Engineer: The target is the HicA toxin of an Actinomycetes toxin-antitoxin system.

Target sequence: MGQPHLSSHHRRTLQKILDHPVSHNIEWHDVLSLLAEVGTVDERHDGKIRLAIGSASEVIEIPVTKDLDTETVVQLRRILTQAGYGKS

Starting nanobody: EVQLLESGGGLVQPGGSLRLSCAASGFSFRIYSMSWVRQAPGKGPEWVSGINSFEGDTYYADSVKGRFTISRDNSKNTLYLQMNSLRAEDTAVYYCARVLGRYLDDFGNMDYRGQGTLVTVSS

Predicted structure:
Amino acid sequence: MGQPHLSSHHRRTLQKILDHPVSHNIEWHDVLSLLAEVGTVDERHDGKIRLAIGSASEVIEIPVTKDLDTETVVQLRRILTQAGYGKS
Amino acid sequence: EVQLLESGGGLVQPGGSLRLSCAASGFSFRIYSMSWVRQAPGKGPEWVSGINSFEGDTYYADSVKGRFTISRDNSKNTLYLQMNSLRAEDTAVYYCARVLGRYLDDFGNMDYRGQGTLVTVSS
């Protein structure tokens, strides 16, 4: 396996993001931990969050609640898939 | 640029009190869990207390329960540690740390910490 080694916790978080239908049980702090392992998380001047994994990037709204909304989960799925994390 | 700046340390007698502050800048403070960690001379780091984002639940090491109170003020981007009934064993440099993830006492989840503030408890 030539990919970064993910902990079992990070793999569970990744799987939740990739699962259909979109889960309402994905918490920001678990996602943040995963994203810090595989990429970067930067805040923009306008308060939005820029995610970068390899050459892929997304801009999401700052979380309002601990559980991520559907649109944010879809954005996370997109960037993770673009970066090659769509297979387990 | 993420910055964490601790203050409020000093010299205090056993049984005394101190209030530490940690001023945060360069990130959206309210969405991150935070911890206090201390390091006594010649010893490894020790997790002291943590407070999660959103819910604001607080957690304490057994050695400080009932004596220390962690709090945060998201409107001021500031983390606090109220330390009462101080003992010589509490002598350490105290650091605040930003926590990534659910486990506030896991040093591997702490991506930034400040330079620390020295607390000396001595007669």
């Amino acid at each position: 396996m030539g990919q970064p080694h993910l902990s079992s916790h990070h793999r569970r978080t990744l799987q939740k993001i990739l699962d259909h239908p979109v889960s309402h049980n994905i918490e920001w702090h678990d996602v943040l931990s995963l994203l810090a392992e595989v990429g970067t998380v930067d805040e923009r001047h306008d308060g939005k969050i820029r995610l970068a994994i390899g050459s892929a990037s997304e801009v999401i709204e700052i979380p309002v609640t601990k559980d991520l909304d559907t649109e944010t989960v879809v954005q996370l799925r997109r960037i993770l898939t673009q970066a090659g994390y769509g297979k387990s | 640029e993420v910055q964490l700046l601790e203050s409020g340390g000093g010299l205090v007698q056993p049984g005394g009190s101190l209030r530490l502050s940690c001023a945060a800048s360069g990130f959206s403070f309210r969405i991150y869990s935070m911890s206090w960690v201390r390091q006594a001379p010649g010893k490894g780091p020790e997790w002291v207390s943590g407070i999660n984002s959103f819910e604001g639940d607080t957690y304490y090491a057994d050695s400080v329960k009932g004596r220390f109170t962690i709090s945060r003020d998201n409107s001021k981007n500031t983390l606090y540690l109220q330390m009462n009934s101080l003992r010589a064993e509490d002598t350490a440099v105290y650091y605040c740390a930003r926590v990534l993830g659910r486990y506030l006492d896991d040093f591997g989840n702490m991506d930034y910490r400040g330079q620390g503030t020295l607390v000396t408890v001595s007669s």

Analyst: Every structure and outcome here is computed, not measured, with each effect resting on how a predicted interface scores.

Engineer: Numbering sequentially along each chain, what about F to V at position 54 of the binder?

Analyst: F54, in CDR2, rests against target W28 and the loop from P63 to K66. The design comes out behind in the prediction, with no reliable placement on the target. Valine is probably too small to cover that patch.

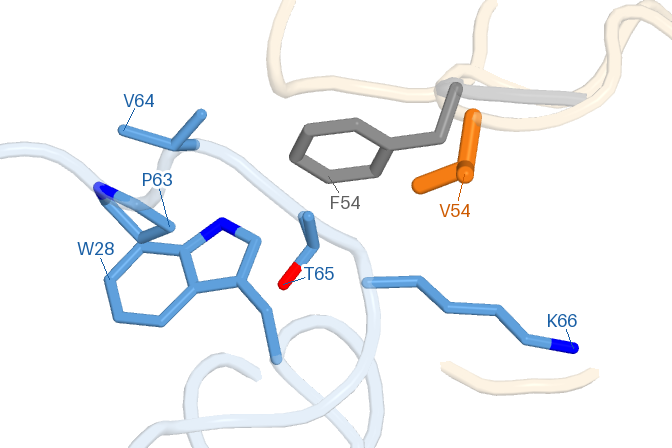
F to V at position 54, laid onto the earlier pose, with the old side chain gray, the new orange, and target W28 and P63 to K66 blue. In every panel, a dashed line is a polar contact in that particular model; the discussion ignores those that don't recur across predictions.

Engineer: And R to G at position 30, with F to L at position 54?

Analyst: R30, in CDR1, hydrogen-bonds to the backbone of target P63, part of the patch F54 covers. Predicted binding is reduced, and the pose is uncertain. Losing either the bond or the ring could be responsible.

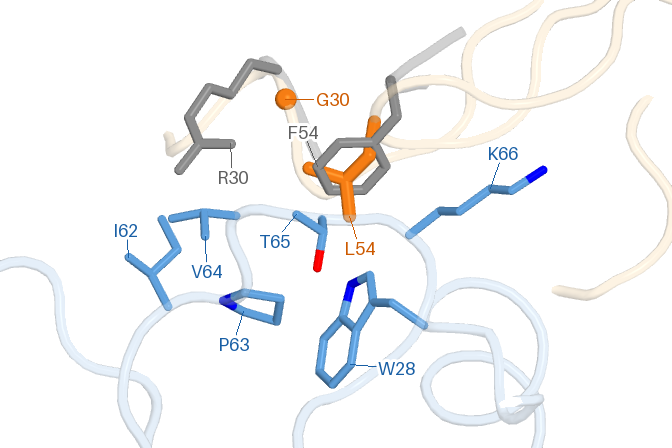
R to G at position 30 and F to L at position 54, near target W28 and I62 to K66.

Engineer: What does Y to R at position 32 do?

Analyst: Y32, in CDR1, lies against L32 on a target helix. This design is inferior by the score and has no dependable pose. A charged, flexible side chain may suit leucine less well than a ring does.

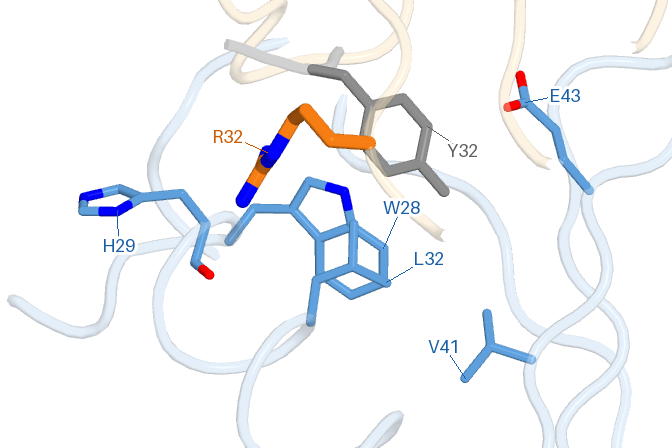
Y to R at position 32, near target W28, H29, L32 and E43.

Engineer: How about F to N at position 27?

Analyst: F27, in CDR1, only grazes target E43. The mutation is predicted to diminish binding and leaves the placement unresolved. Contacts don't explain this, though the phenylalanine may support its own loop.

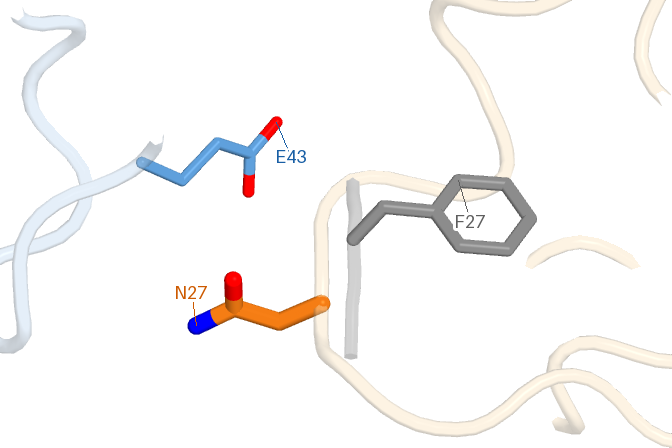
F to N at position 27, laid onto the earlier pose beside target E43.

Engineer: And I to W at position 31?

Analyst: I31, in CDR1, nestles among target W28, I62 and P63, with a backbone hydrogen bond to W28. The design comes out behind, without a trustworthy predicted pose. Tryptophan is plausibly too bulky there.

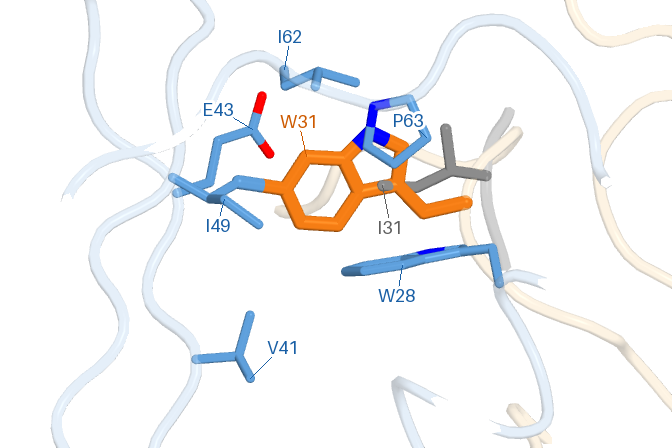
I to W at position 31, near target W28, I49, I62 and P63.

Engineer: What about F to I at position 54, with E to G at position 55?

Analyst: F54 covers target W28 and the nearby loop, where binder E55 forms a salt bridge with K66. Predicted binding is reduced, and no clear pose emerges. The ring and the charge go together, so their effects can't be separated.

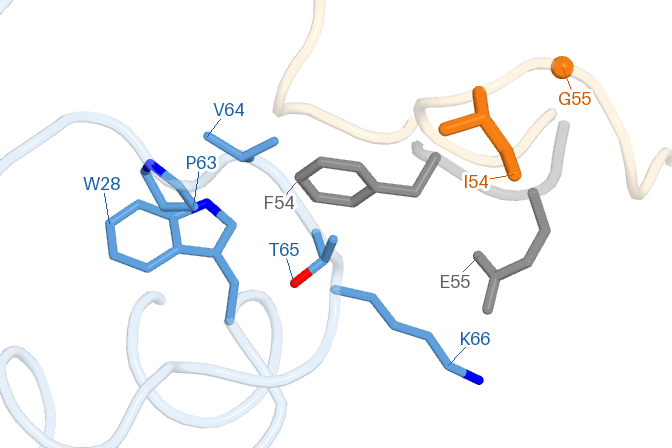
F to I at position 54 and E to G at position 55, laid onto the earlier pose by target W28 and P63 to K66.

Engineer: And F to Y at position 54?

Analyst: The phenylalanine contacts that same patch, target W28 and P63 to K66. Tyrosine is inferior by the score, and its placement is uncertain. An aromatic ring alone seems insufficient, perhaps because the added hydroxyl lacks room or a partner.

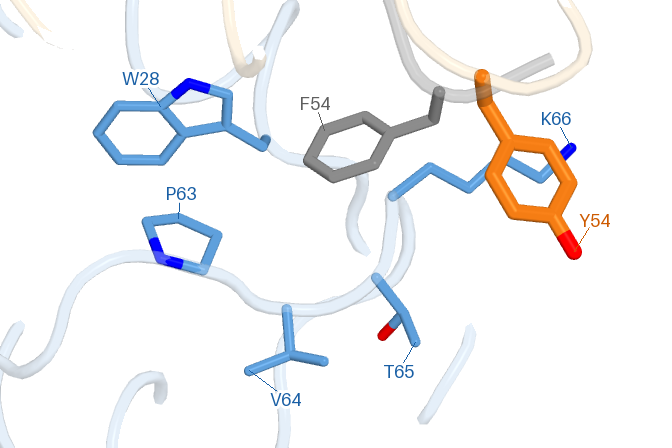
F to Y at position 54, laid onto the earlier pose by target W28 and P63 to K66.

Engineer: What happens with Y to V at position 32?

Analyst: This replaces the ring leaning on target L32. The design falls behind in the prediction, with no settled pose. Since valine is hydrophobic, this and the arginine result suggest that the ring's shape matters.

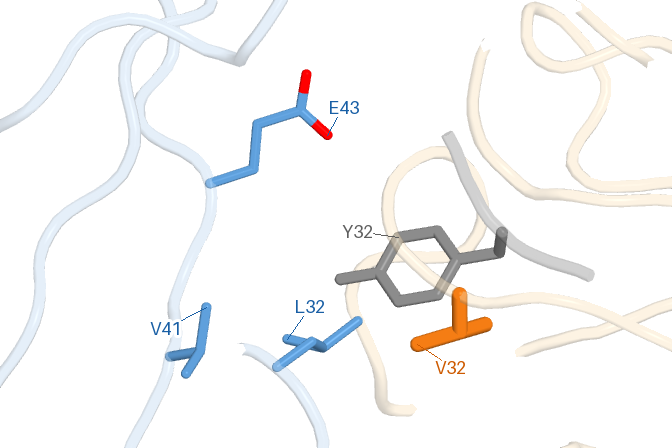
Y to V at position 32, near target L32, V41 and E43.

Engineer: How about S to T at position 28?

Analyst: S28, in CDR1, makes backbone and side-chain hydrogen bonds with E43 on a target strand, and touches target I62. Predicted binding is improved, so this replaces the start as the working design. T28 keeps those contacts, while in CDR3, L100 now meets target A36 and Y103 meets target H9. Threonine retains the hydroxyl, and its branching may steady the loop.

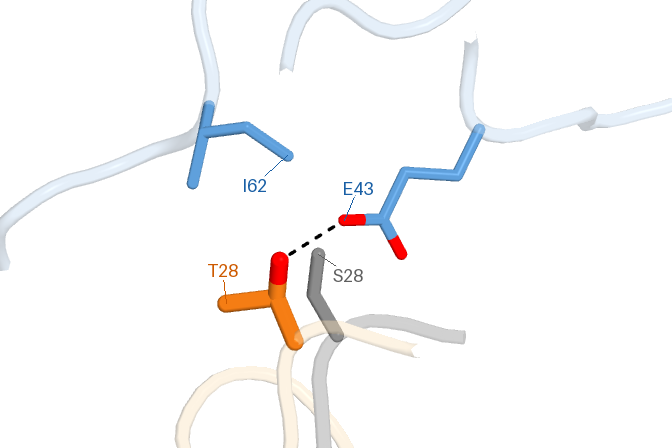
S to T at position 28, beside target E43 and I62.

Engineer: And G to R at position 108, with N to M at position 109?

Analyst: Neither original CDR3 residue touches the target consistently. The pair comes out ahead in the prediction and joins the working design. The new residues make no persistent contact in this model either, so contacts don't explain the gain, and neither mutation can take the credit alone.

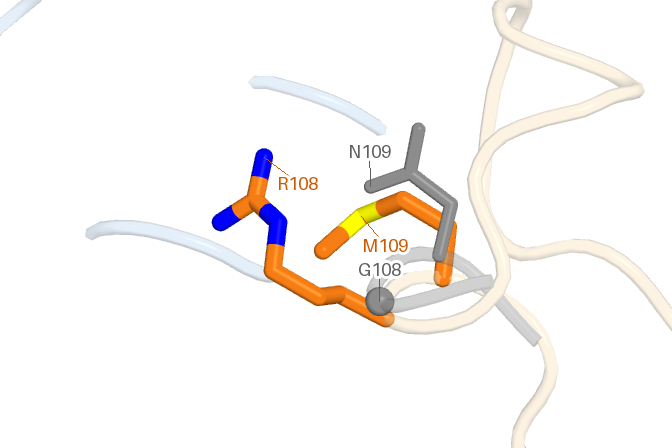
G to R at position 108 and N to M at position 109, with no target residue close enough to draw.

Engineer: What does I to V at position 31 do?

Analyst: I31 still sits against target W28, I62 and P63. The design is far inferior by the score. Valine keeps the backbone bond and the I62 and P63 contacts but no longer presses against W28, and binder Y103 loses its packing with target H9. The shorter side chain probably underfills the site.

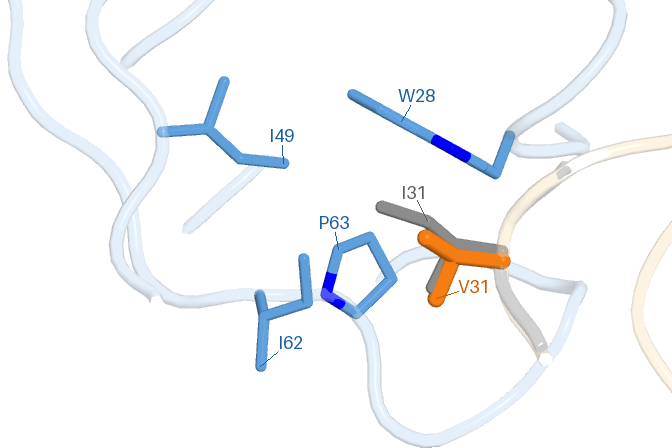
I to V at position 31, among target W28, I49, I62 and P63.

Engineer: And N to L at position 52?

Analyst: N52, in CDR2, just brushes target H29. The mutation is predicted to boost binding and enters the working design. Leucine settles against H29, plausibly offering its ring a better nonpolar surface. Binder Y32 gains a hydrogen bond to target E43, and binder Y103 shifts its packing from target H9 to S33. Binder I31 stops packing against target W28, so that contact seems dispensable here.

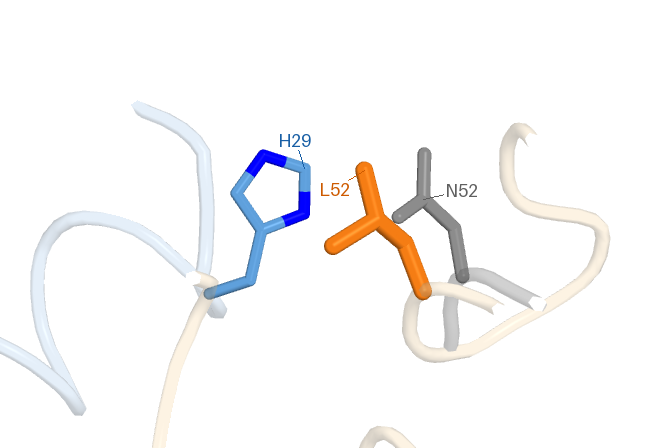
N to L at position 52, beside target H29.

Engineer: What about L to Y at position 52?

Analyst: L52 rests on target H29. With tyrosine, predicted binding is greatly reduced. The ring hardly contacts H29, binder Y32 loses its bond to target E43, and binder Y103 loses its bond to target H9 and contact with S33. The extra bulk may shift the binder.

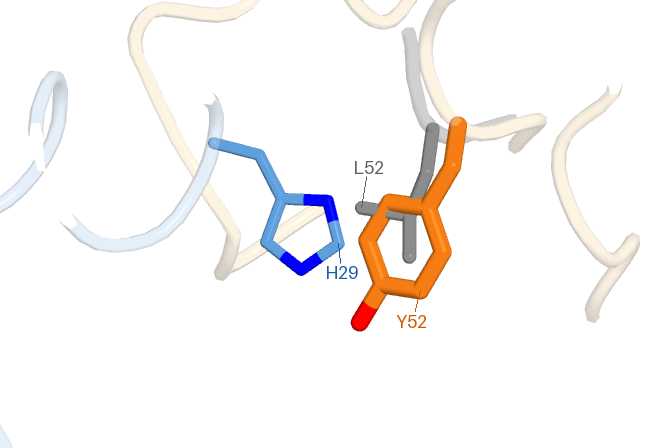
L to Y at position 52, beside target H29.

Engineer: And F to N at position 27, with S to H at position 53?

Analyst: F27 skims target E43, while S53, in CDR2, lightly touches target W28 and H29. The design comes out far behind in the prediction. N27 hydrogen-bonds to E43, and H53 contacts target W28, H29 and K66. Despite added packing elsewhere, binder T28 and I31 lose their backbone bonds, and Y32 its bond to E43. The new contacts may displace better ones. N27 was unfavorable alone earlier, but H53's share is unknown.

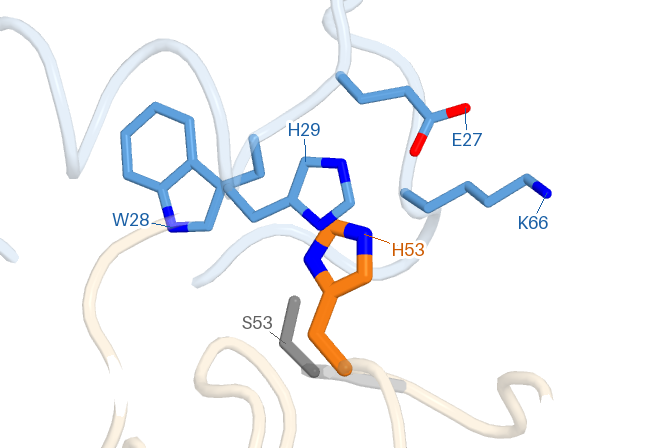
S to H at position 53, near target E27, W28, H29 and K66.

Engineer: How about I to M at position 31?

Analyst: I31 now contacts target I62 and P63 and has its backbone bond to W28. Methionine is predicted to diminish binding sharply. It keeps these and adds packing against W28, but the hydrogen bonds from binder R30 to P63 and binder Y32 to target E43 disappear. Together with valine and tryptophan, this suggests the site needs isoleucine's particular size and shape.

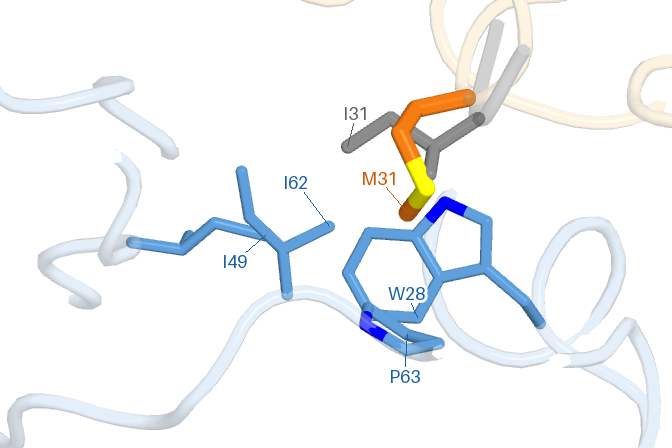
I to M at position 31, among target W28, I49, I62 and P63.

Engineer: And L to Q at position 52?

Analyst: The leucine lies against target H29. Glutamine is inferior by the score. It still contacts H29, but binder I31 trades packing against target P63 for W28, and binder Y32 and Y103 lose their bonds to target E43 and H9. With asparagine and tyrosine also trailing leucine, a medium-sized nonpolar side chain seems preferred.

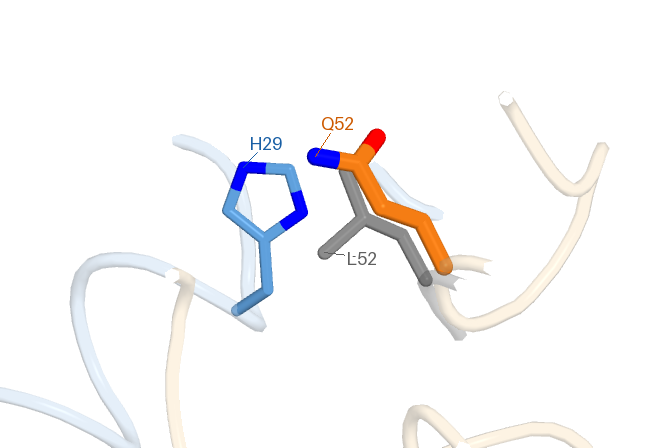
L to Q at position 52, beside target H29.

Engineer: Which design ranks highest overall?

Analyst: The one with S to T at position 28, N to L at position 52, G to R at position 108 and N to M at position 109. It is far superior to the start by the score, and its interface is confidently predicted.

Its sequence: EVQLLESGGGLVQPGGSLRLSCAASGFTFRIYSMSWVRQAPGKGPEWVSGILSFEGDTYYADSVKGRFTISRDNSKNTLYLQMNSLRAEDTAVYYCARVLGRYLDDFRMMDYRGQGTLVTVSS

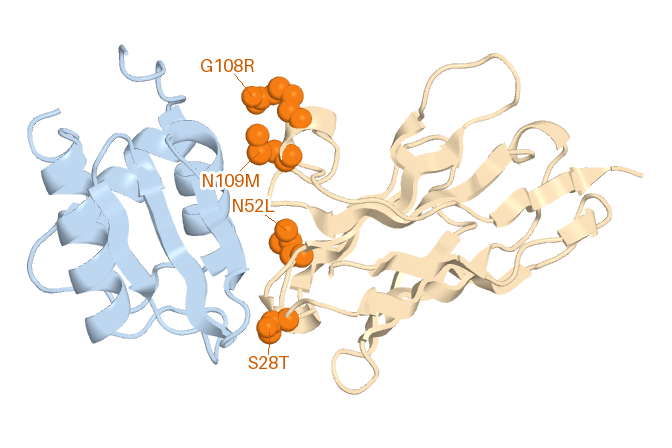
The whole final complex, with the target pale blue, the binder pale orange and side chains that differ from the start as orange spheres.

Engineer: What does this target want from a binder?

Analyst: In CDR1, the predictions favor hydroxyl-bearing T28 and Y32 bonding to target E43, with the tyrosine ring against target L32. Binder R30 reaches the backbone of target P63, and branched, nonpolar I31 fits beside target I62 and P63. In CDR2, they favor leucine at 52 against target H29, and phenylalanine at 54 across target W28 and P63 to K66.

CDR3 covers the target's helices in the final model. Binder L100 meets target L32 and A36, Y103 hydrogen-bonds to target H9, and R102 and R108 form salt bridges with target D30 and E37, though no design isolates these contributions.

The predictions disfavor smaller side chains or an added hydroxyl at binder position 54, resizing or unbranching 31, losing the rings at 27 and 32, and polar or bulky residues at 52. They also weigh against adding contacts at the cost of CDR1's existing hydrogen bonds.